The target is a DUF6973 domain-containing protein from Burkholderiales: MNPWHLLAIKESANKALNEARSKFGAGSLHNGAGDALRHCYWSALLARDIGPDAALAFTMAHEEKPGLPKTEIEMDLFNNRVGIEIGRQSTRESDFIVASKCLNALTNKRLKVLK

The starting antibody Fv, with heavy (HC) and light (LC) chains each numbered sequentially: VH: QVQLQESGPGLVKPSETLSLTCTVSGGSISSNNYPWGWIRQPPGKGLEWIGSILVSGLTLYNPSLKSRVTISVDTSKNQFSLKMNSMTAADTAVYYCARELRYYDDSGRYQFAFAFAYWGQGTLVTVSS VL: QSALTQPPSVSGAPGQRVAISCTGSSANIGADNDVHWYQQLPRTAPKLLIYGGNRRPSGVPDRFSGSQSGTSASLVITGLQPEDEADYFCQSFDDSSFGMVFGTGTKVTVL

The two are predicted to dock like this:
């Protein structure tokens, strides 16, 4: 795997988790609003930093987890795709602005939340 | 064509911080998501990669140096910079800035090459009391 | 592993063929990481000569060629010319240190 891709995956995952934790409680980090924000922001940062095609390929592969309900996988894939579109349009935007766009997507019901 | 020029002090005292700036001309530092790198070469010796940065702020560092190195980018000035703390005589070297190569592979995907295509002239930094 | 190993020097007469080896490990060249080559003329910055193991940037003569296999790479200069007298460095990514590593350098002397 490309070293920039590996670094971007790790850094974006950490930033997205920290943002979701700062905005929401632990209960929402599984299938709730925090989880939706985390997936959107994670995938948006990836698409901004390494491009939407690489972001799509990795996020699809990442969501292939044995034992997860199909509805949870489909929710995560949907939220990742919204994030990828945000990131594609945000190549010159800071982390803060990208996080704000993902939060706006959540508050405008553009993300899927099972809970 | 893109051109790079290093600027900063040529003399740094031991234990102090080196600050260098690379000014990019003939193109935007933001174009095509090129990585921008710092490499050094002690007089008469080989090349050592210090680190590279994307304009998003995403940064790769040489692990032997990472504890004392910070690379940053200022898109409004078309510049990127190096700070290196705790300088010693072993840090005396010519410091180069460079743009990394990107290319389209045979399948049409835009790849990072991890190669340095355009280099600045280099600037000698001497660490001496 | 902090450096790729190169012979310190090679020499040849004008018109001859010289080859420069670059020996790495399973963590760099042997991990399918591409090898790049740089030419450094005296008192100048390095110039990218070969990337991706065997690709030439625009403007580099076709008498320069690169190859890699296993844990090693080679730069070949055919039709050696006086202006080829320079230092040559290989470079690759190292998976174990997660960073870029340069070779020890080879001085080419034209006799």
């Amino acid at each position: 795997m490309n070293p920039w891709h590996l670094l971007a995956i790790k850094e974006s995952a950490n930033k997205a988790l920290n943002e979701a934790r700062s905005k929401f409680g632990a209960g929402s980090l599984h299938n709730g609003a925090g989880d939706a924000l985390r997936h959107c922001y994670w995938s948006a940062l990836l698409a901004r930093d390494i491009g939407p095609d690489a972001a799509l390929a990795f996020t699809m592969a990442h969501e292939e987890k044995p034992g997860l309900p199909k509805t949870e996988i489909e929710m995560d894939l949907f939220n990742n795709r919204v994030g990828i579109e945000i990131g594609r349009q945000s190549t010159r935007e800071s982390d803060f602005i990208v996080a704000s766009k993902c939060l706006n997507a959540l508050t405008n019901k553009r993300l899927k939340v099972l809970k | 064509q893109v051109q790079l020029q290093e600027s900063g002090p040529g003399l740094v005292k031991p234990s102090e911080t080196l600050s260098l700036t690379c000014t990019v001309s003939g193109g935007s530092i933001s174009s095509n998501n090129y990585p921008w790198g710092w490499i050094r070469q002690p007089p008469g010796k080989g090349l050592e990669w210090i680190g590279s940065i994307l304009v998003s702020g995403l940064t790769l560092y040489n692990p032997s140096l990472k504890s004392r190195v910070t690379i940053s980018v200022d898109t409004s000035k078309n510049q990127f910079s190096l700070k290196m703390n705790s300088m010693t005589a072993a840090d005396t070297a010519v410091y180069y800035c460079a743009r990394e190569l990107r290319y389209y592979d045979d399948s049409g995907r835009y790849q990072f090459a991890f190669a340095f295509a355009y280099w600045g002239q280099g600037t000698l930094v001497t660490v001496s009391s | 592993q902090s450096a790729l190993t190169q012979p310190p020097s090679v020499s040849g007469a004008p018109g001859q063929r010289v080859a420069i080896s670059c020996t790495g490990s399973s963590a760099n060249i042997g991990a399918d990481n591409d090898v790049h080559w740089y030419q450094q003329l005296p008192r100048t910055a390095p110039k990218l000569l070969i990337y991706g193991g065997n690709r030439r940037p625009s403007g580099v003569p076709d008498r320069f060629s690169g190859s890699q296999s296993g844990t090693s790479a080679s730069l070949v200069i055919t039709g050696l010319q006086p202006e080829d007298e320079a230092d040559y460095f290989c470079q690759s990514f190292d998976d174990s240190s997660f960073g870029m590593v340069f070779g020890t350098g080879t001085k080419v002397t034209v006799l």

All structures and effects on binding described here are computed predictions, not measurements.

The first step is HC S52G/I53L, in CDR-H2. Modeling suggests that the binder retains its affinity for the target. HC Ser52 rests against target Trp4, whereas glycine only grazes it, as does either residue at HC 53. HC Glu100 gains a hydrogen bond to Trp4 and HC Phe112 reaches target His5, but HC Leu58 loses its contact with Trp4. These changes may cancel out, and the starting design remains the reference.

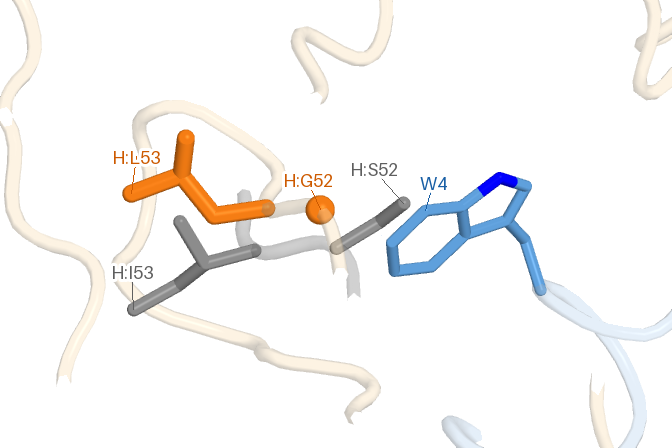
HC S52G/I53L beside target Trp4, with old side chains in gray, new ones in orange and target residues in blue. Here and below, any dashes link polar atoms that lie close in one sampled model; the text goes by what most predictions agree on, which may be fewer bonds.

The next change is HC L54Y/L58R, and the predicted hold on the target is far looser. In the reference, both CDR-H2 leucines lie against target Trp4, and HC Leu58 also covers Leu7, Ala8 and Glu11 along the same target helix. The variant has no reliable placement. A bulkier ring and a long, charged side chain may fit this largely nonpolar patch poorly.

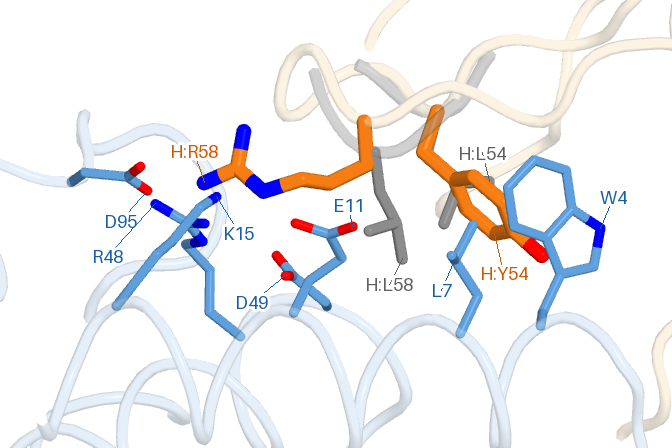
HC L54Y/L58R laid onto the reference pose, near target Trp4, Leu7, Glu11 and Asp49.

Once HC Q111E/A117D is introduced in CDR-H3, the binder is predicted to bind more tightly. HC Gln111 only brushes target Asn2, but Glu111 forms a hydrogen bond with target His5, whose imidazole is a natural partner for a carboxylate. HC 117 makes no lasting contact before or after. HC Glu100 also gains a hydrogen bond to target Trp4, and HC Phe112 reaches target Ile50. The new contacts plausibly explain the gain, although neither mutation is tested alone. Both are carried forward in the new reference.

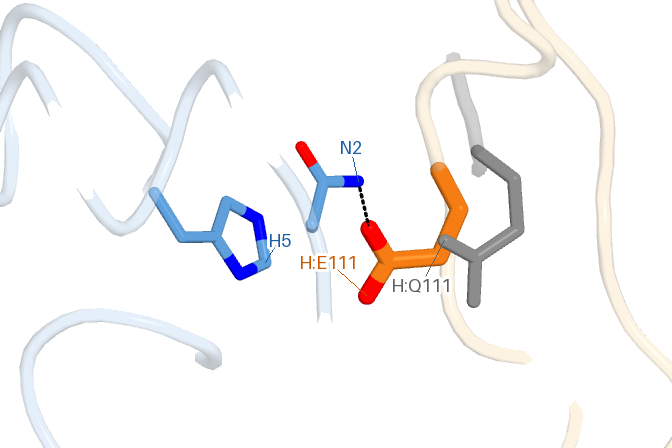
HC Q111E with target Asn2 and His5.

Built from this reference, HC S30T/S52K is predicted to be much the weaker binder. HC Ser30 in CDR-H1 scarcely reaches target Arg92, while HC Ser52 sits against target Trp4. No dependable complex emerges for the variant, perhaps because lysine needs more room than the indole leaves.

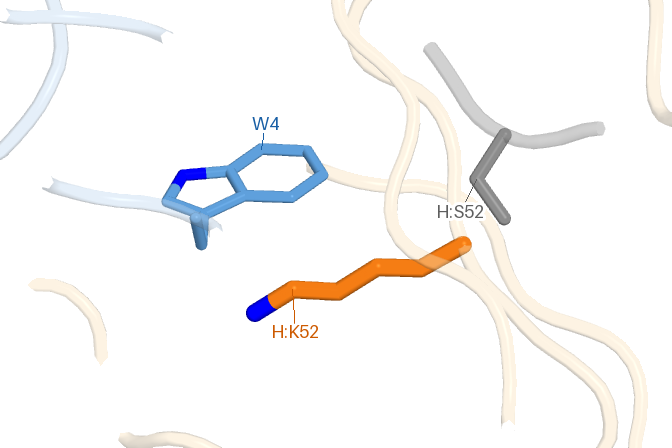
HC S52K next to target Trp4.

After HC P35S/A115G, the binder is expected to hold the target far more loosely than the reference does. HC Pro35 in CDR-H1 lays its ring against target Trp4, and HC Ala115 has no steady contact. The variant's position is uncertain. Serine gives up nonpolar surface, and both mutations free the backbone, which could unsettle the loops around Trp4.

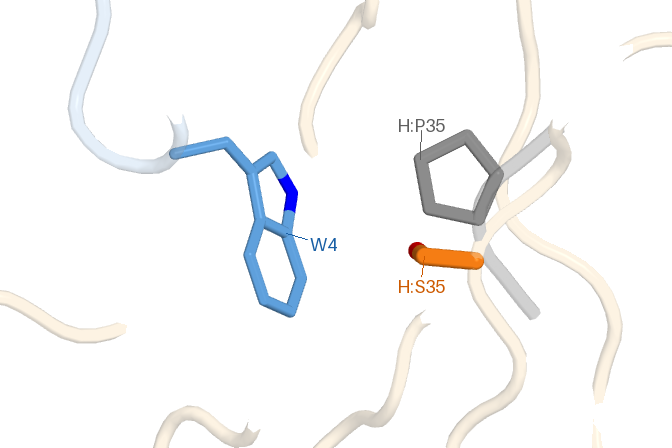
HC P35S next to target Trp4.

With HC P35I/L58W, the modeled complex seems far more loosely bound. Both original residues touch target Trp4, and in this reference HC Leu58 also extends to target Asp49. The replacements are hydrophobic, yet no convincing arrangement results, suggesting that shape matters here as well as nonpolar character.

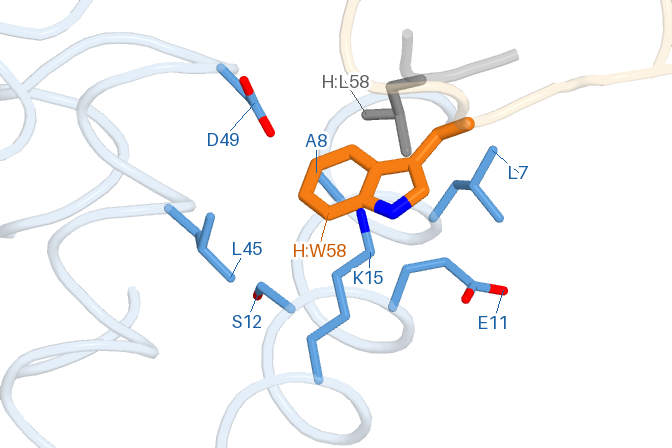
HC L58W among target Leu7, Ala8, Glu11 and Asp49.

Modeling suggests that, upon HC S30E/L58F, the binder loses much of its affinity. Glutamate could in principle pair with target Arg92, which HC Ser30 skims, but the variant cannot be placed well enough to tell. A flat phenyl ring may follow the target helix less closely than the branched HC Leu58 does.

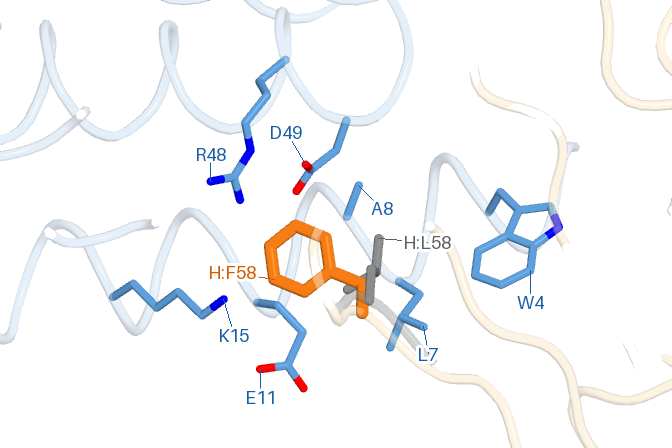
HC L58F laid onto the reference pose, near target Trp4, Leu7, Ala8 and Glu11.

The change to HC P35I/L60D makes the predicted hold far looser. HC Pro35 meets target Trp4, and HC Leu60 covers both Trp4 and target Leu7. The new contacts are unresolved, but burying aspartate's charge against these side chains would probably be costly, and losing the proline may add to that cost.

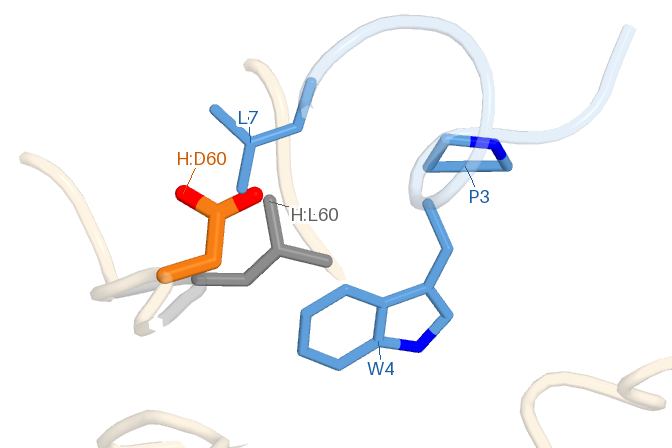
HC L60D laid onto the reference pose, near target Pro3, Trp4 and Leu7.

Once HC P35H/F114W is introduced, the binder is predicted to bind far more loosely. HC Phe114 in CDR-H3 lies against target Asn2, Pro3 and Trp4, sharing the last with HC Pro35. The variant finds no clear binding position. Enlarging two neighbors of the same indole may crowd it out.

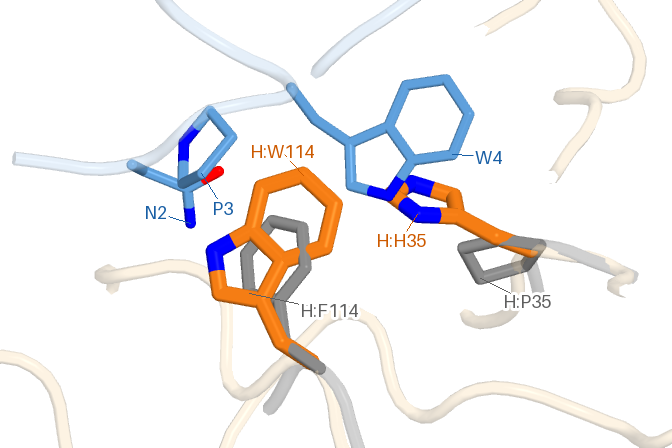
HC P35H/F114W laid onto the reference pose, with target Asn2, Pro3 and Trp4.

The HC P35M/T59M variant, built from the same reference, is computed to be much the weaker binder. HC Thr59 in CDR-H2 only skirts target Trp4 and Leu7, whereas HC Pro35 bears directly on Trp4. With no trustworthy complex to inspect, one possibility is that flexible methionine cannot replace proline's compact, rigid surface.

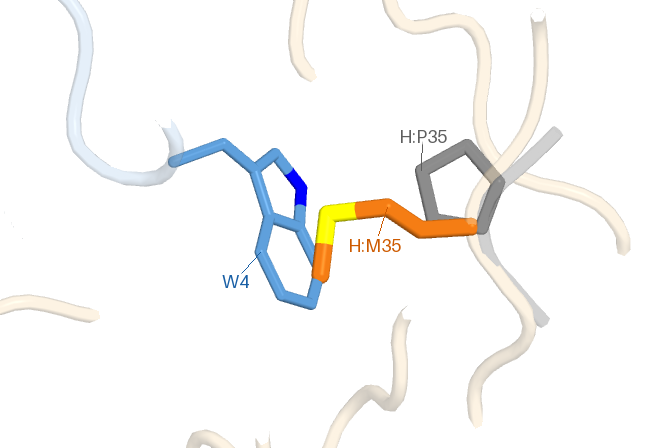
HC P35M laid onto the reference pose, beside target Trp4.

After HC P35L/T59F, the binder is expected to hold on far more loosely than the reference does. The same two positions near target Trp4 receive larger nonpolar groups, and the placement is again unreliable. The loss of HC Pro35 is common to several such results, which points to a need for its ring, although a second mutation always accompanies it.

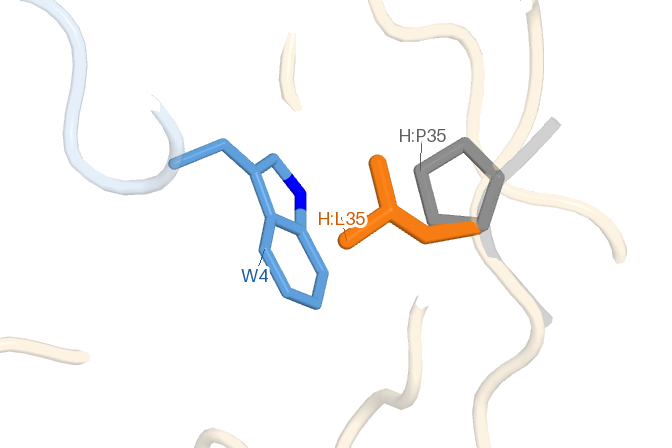
HC P35L laid onto the reference pose, beside target Trp4.

With HC L58M/L60I, the predicted complex seems far more loosely bound. Both leucines lie across target Trp4 and Leu7, and the variant yields no credible contacts to compare. The mutations are conservative, so the size of the loss is hard to explain, unless this helix face demands a very exact fit.

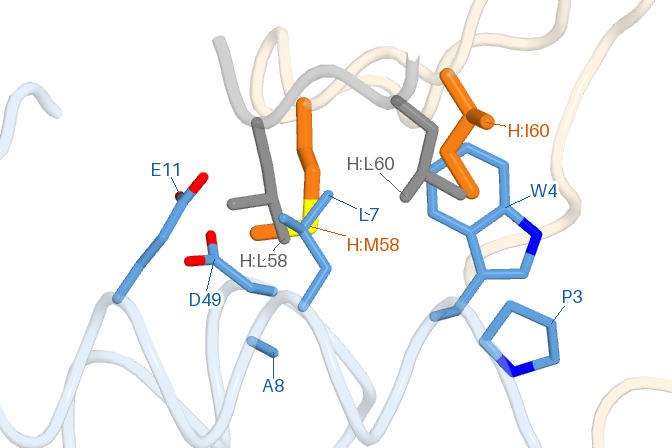
HC L58M/L60I with target Trp4, Leu7, Ala8 and Glu11.

Modeling suggests that HC S52R/S56V costs the binder a large part of its affinity. HC Ser56 in CDR-H2 touches target Arg48 and forms a hydrogen bond with target Asp49. The variant's binding geometry is undetermined, but valine has no hydroxyl to offer, and arginine at HC 52, like lysine earlier, may crowd target Trp4.

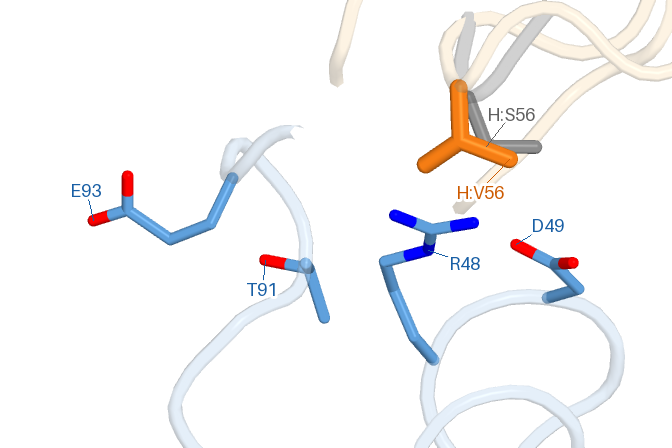
HC S56V laid onto the reference pose, near target Arg48 and Asp49.

The next step is HC N33D/F112I, and the computed hold is far looser. HC Asn33 in CDR-H1 forms a hydrogen bond with the backbone of target Asp49, while HC Phe112 spans target Trp4, His5 and Ile50. No well-defined complex results. Aspartate lacks the amide donor and may repel Asp49, and isoleucine may lack the ring's reach.

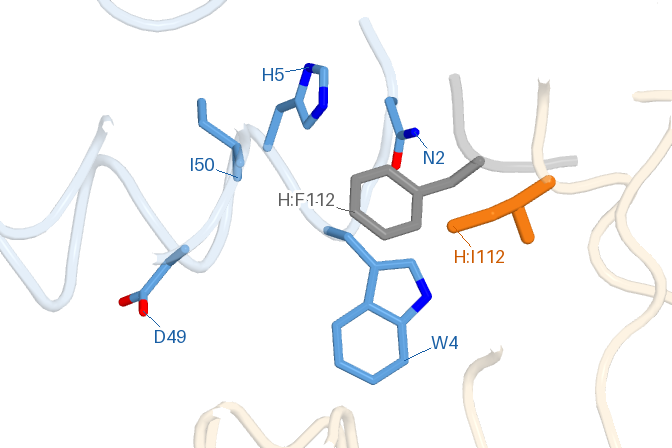
HC F112I with target Trp4, His5, Asp49 and Ile50.

Once HC I53K/F114L is introduced, the binder is predicted to bind far more tightly. HC Lys53 only grazes target Trp4, as isoleucine does. HC Leu114 keeps the contact with target Pro3 but gives up phenylalanine's packing against Asn2 and Trp4, and the backbone of HC Phe112 gains a hydrogen bond to target Asn2. The smaller side chain may let CDR-H3 settle closer, though the contacts hardly account for so large a gain and the mutations cannot be separated. This variant becomes the reference.

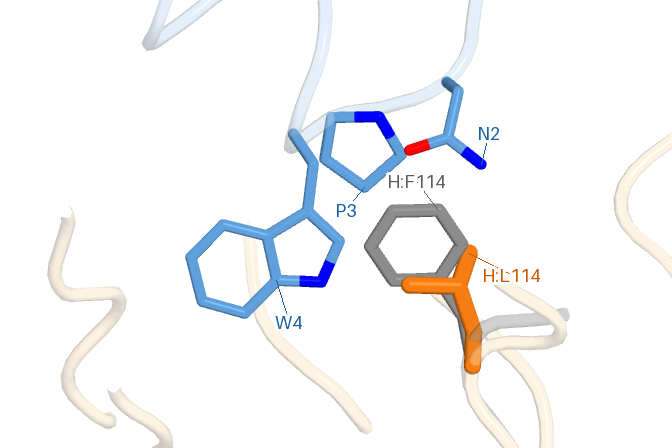
HC F114L with target Asn2, Pro3 and Trp4.

Built from the new reference, HC S30N/F112L is predicted to be the weaker binder. Serine and asparagine at HC 30 both rest against target Arg92. HC Leu112 keeps the backbone bond to target Asn2 and the contact with Trp4, but loses His5 and Ile50. Meanwhile, HC Asn33 switches from the backbone of target Asp49 to that of Arg48, and HC Glu100 gains packing against Trp4. Leucine's shorter reach is a likely cause of the loss, and the reference stands.

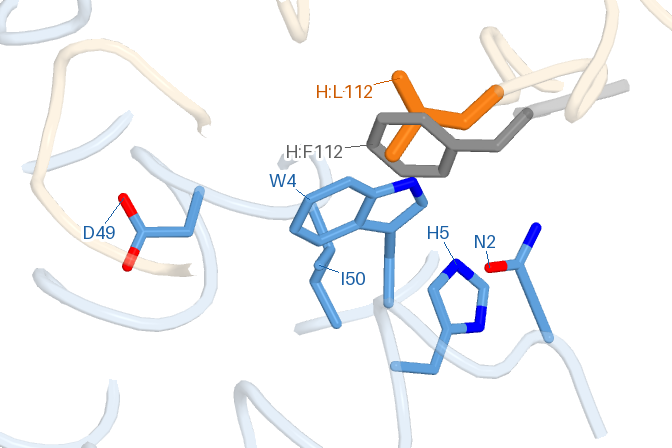
HC F112L with target Asn2, Trp4, His5 and Ile50.

After HC L58D/F112G, the binder is expected to hold on far more loosely than the reference does. HC Asp58 still touches target Trp4 and forms a salt bridge with target Lys15, but loses Leu7, Ala8, Glu11 and Asp49. HC Gly112 retains only a glancing contact with target Asn2. The binder shifts, bringing HC Leu60 onto target Pro3 and breaking the hydrogen bonds from HC Asn33 and Ser56 to Asp49. The ion pair apparently cannot repay these losses.

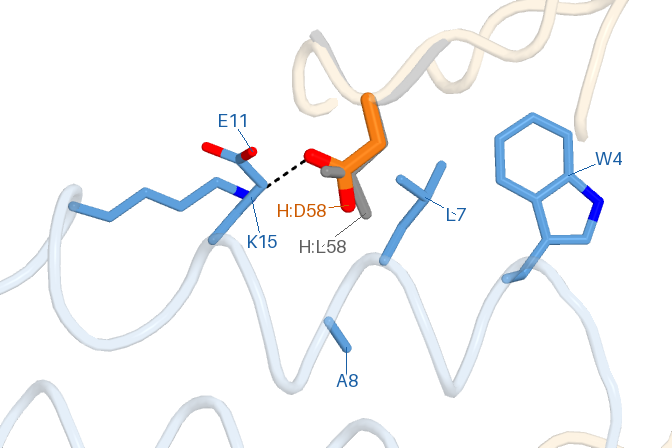
HC L58D with the reference binder laid onto the new pose, near target Trp4, Leu7, Glu11 and Lys15.

The best design overall carries HC I53K/Q111E/F114L/A117D. It is predicted to bind far more tightly than the starting design, with moderate confidence in its interface.

Its sequence: VH: QVQLQESGPGLVKPSETLSLTCTVSGGSISSNNYPWGWIRQPPGKGLEWIGSKLVSGLTLYNPSLKSRVTISVDTSKNQFSLKMNSMTAADTAVYYCARELRYYDDSGRYEFALAFDYWGQGTLVTVSS VL: QSALTQPPSVSGAPGQRVAISCTGSSANIGADNDVHWYQQLPRTAPKLLIYGGNRRPSGVPDRFSGSQSGTSASLVITGLQPEDEADYFCQSFDDSSFGMVFGTGTKVTVL

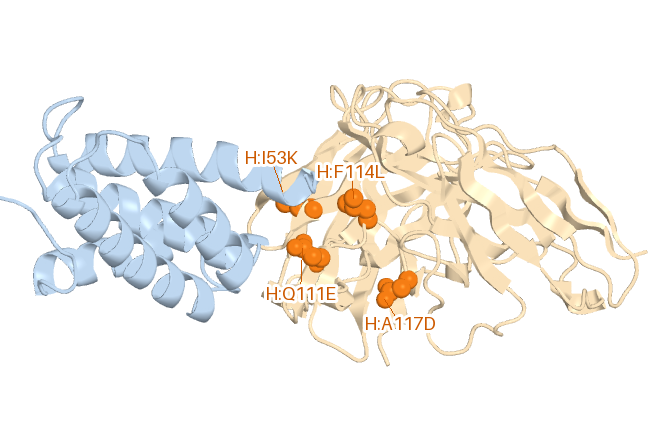
The final complex, with the target in pale blue, the binder in pale orange and the side chains that differ from the start as orange spheres.

The predictions favor a binder that fits closely around target Trp4 and follows its helix. This calls for proline at HC 35, a small residue at HC 52, leucines at HC 54, 58 and 60, and a hydrogen bond from HC Glu100. Target Pro3 takes nonpolar partners in HC Leu114, LC Phe93 and LC Phe98, while an aromatic ring at HC 112 bridges target Trp4, His5 and Ile50. Around this core, the favored polar contacts join HC Glu111 to target His5, the HC 112 backbone to target Asn2, and HC Asn33 and Ser56 to target Asp49. HC Lys53 and Asp117 accompany the gains without an evident role at the interface.

The predictions disfavor replacing HC Pro35 or Leu58, even with other hydrophobic residues, as well as putting long cations at HC 52, adding charge at HC 58 or 60, and shrinking HC Phe112. Because every step pairs two mutations, these preferences are firmest where several variants agree.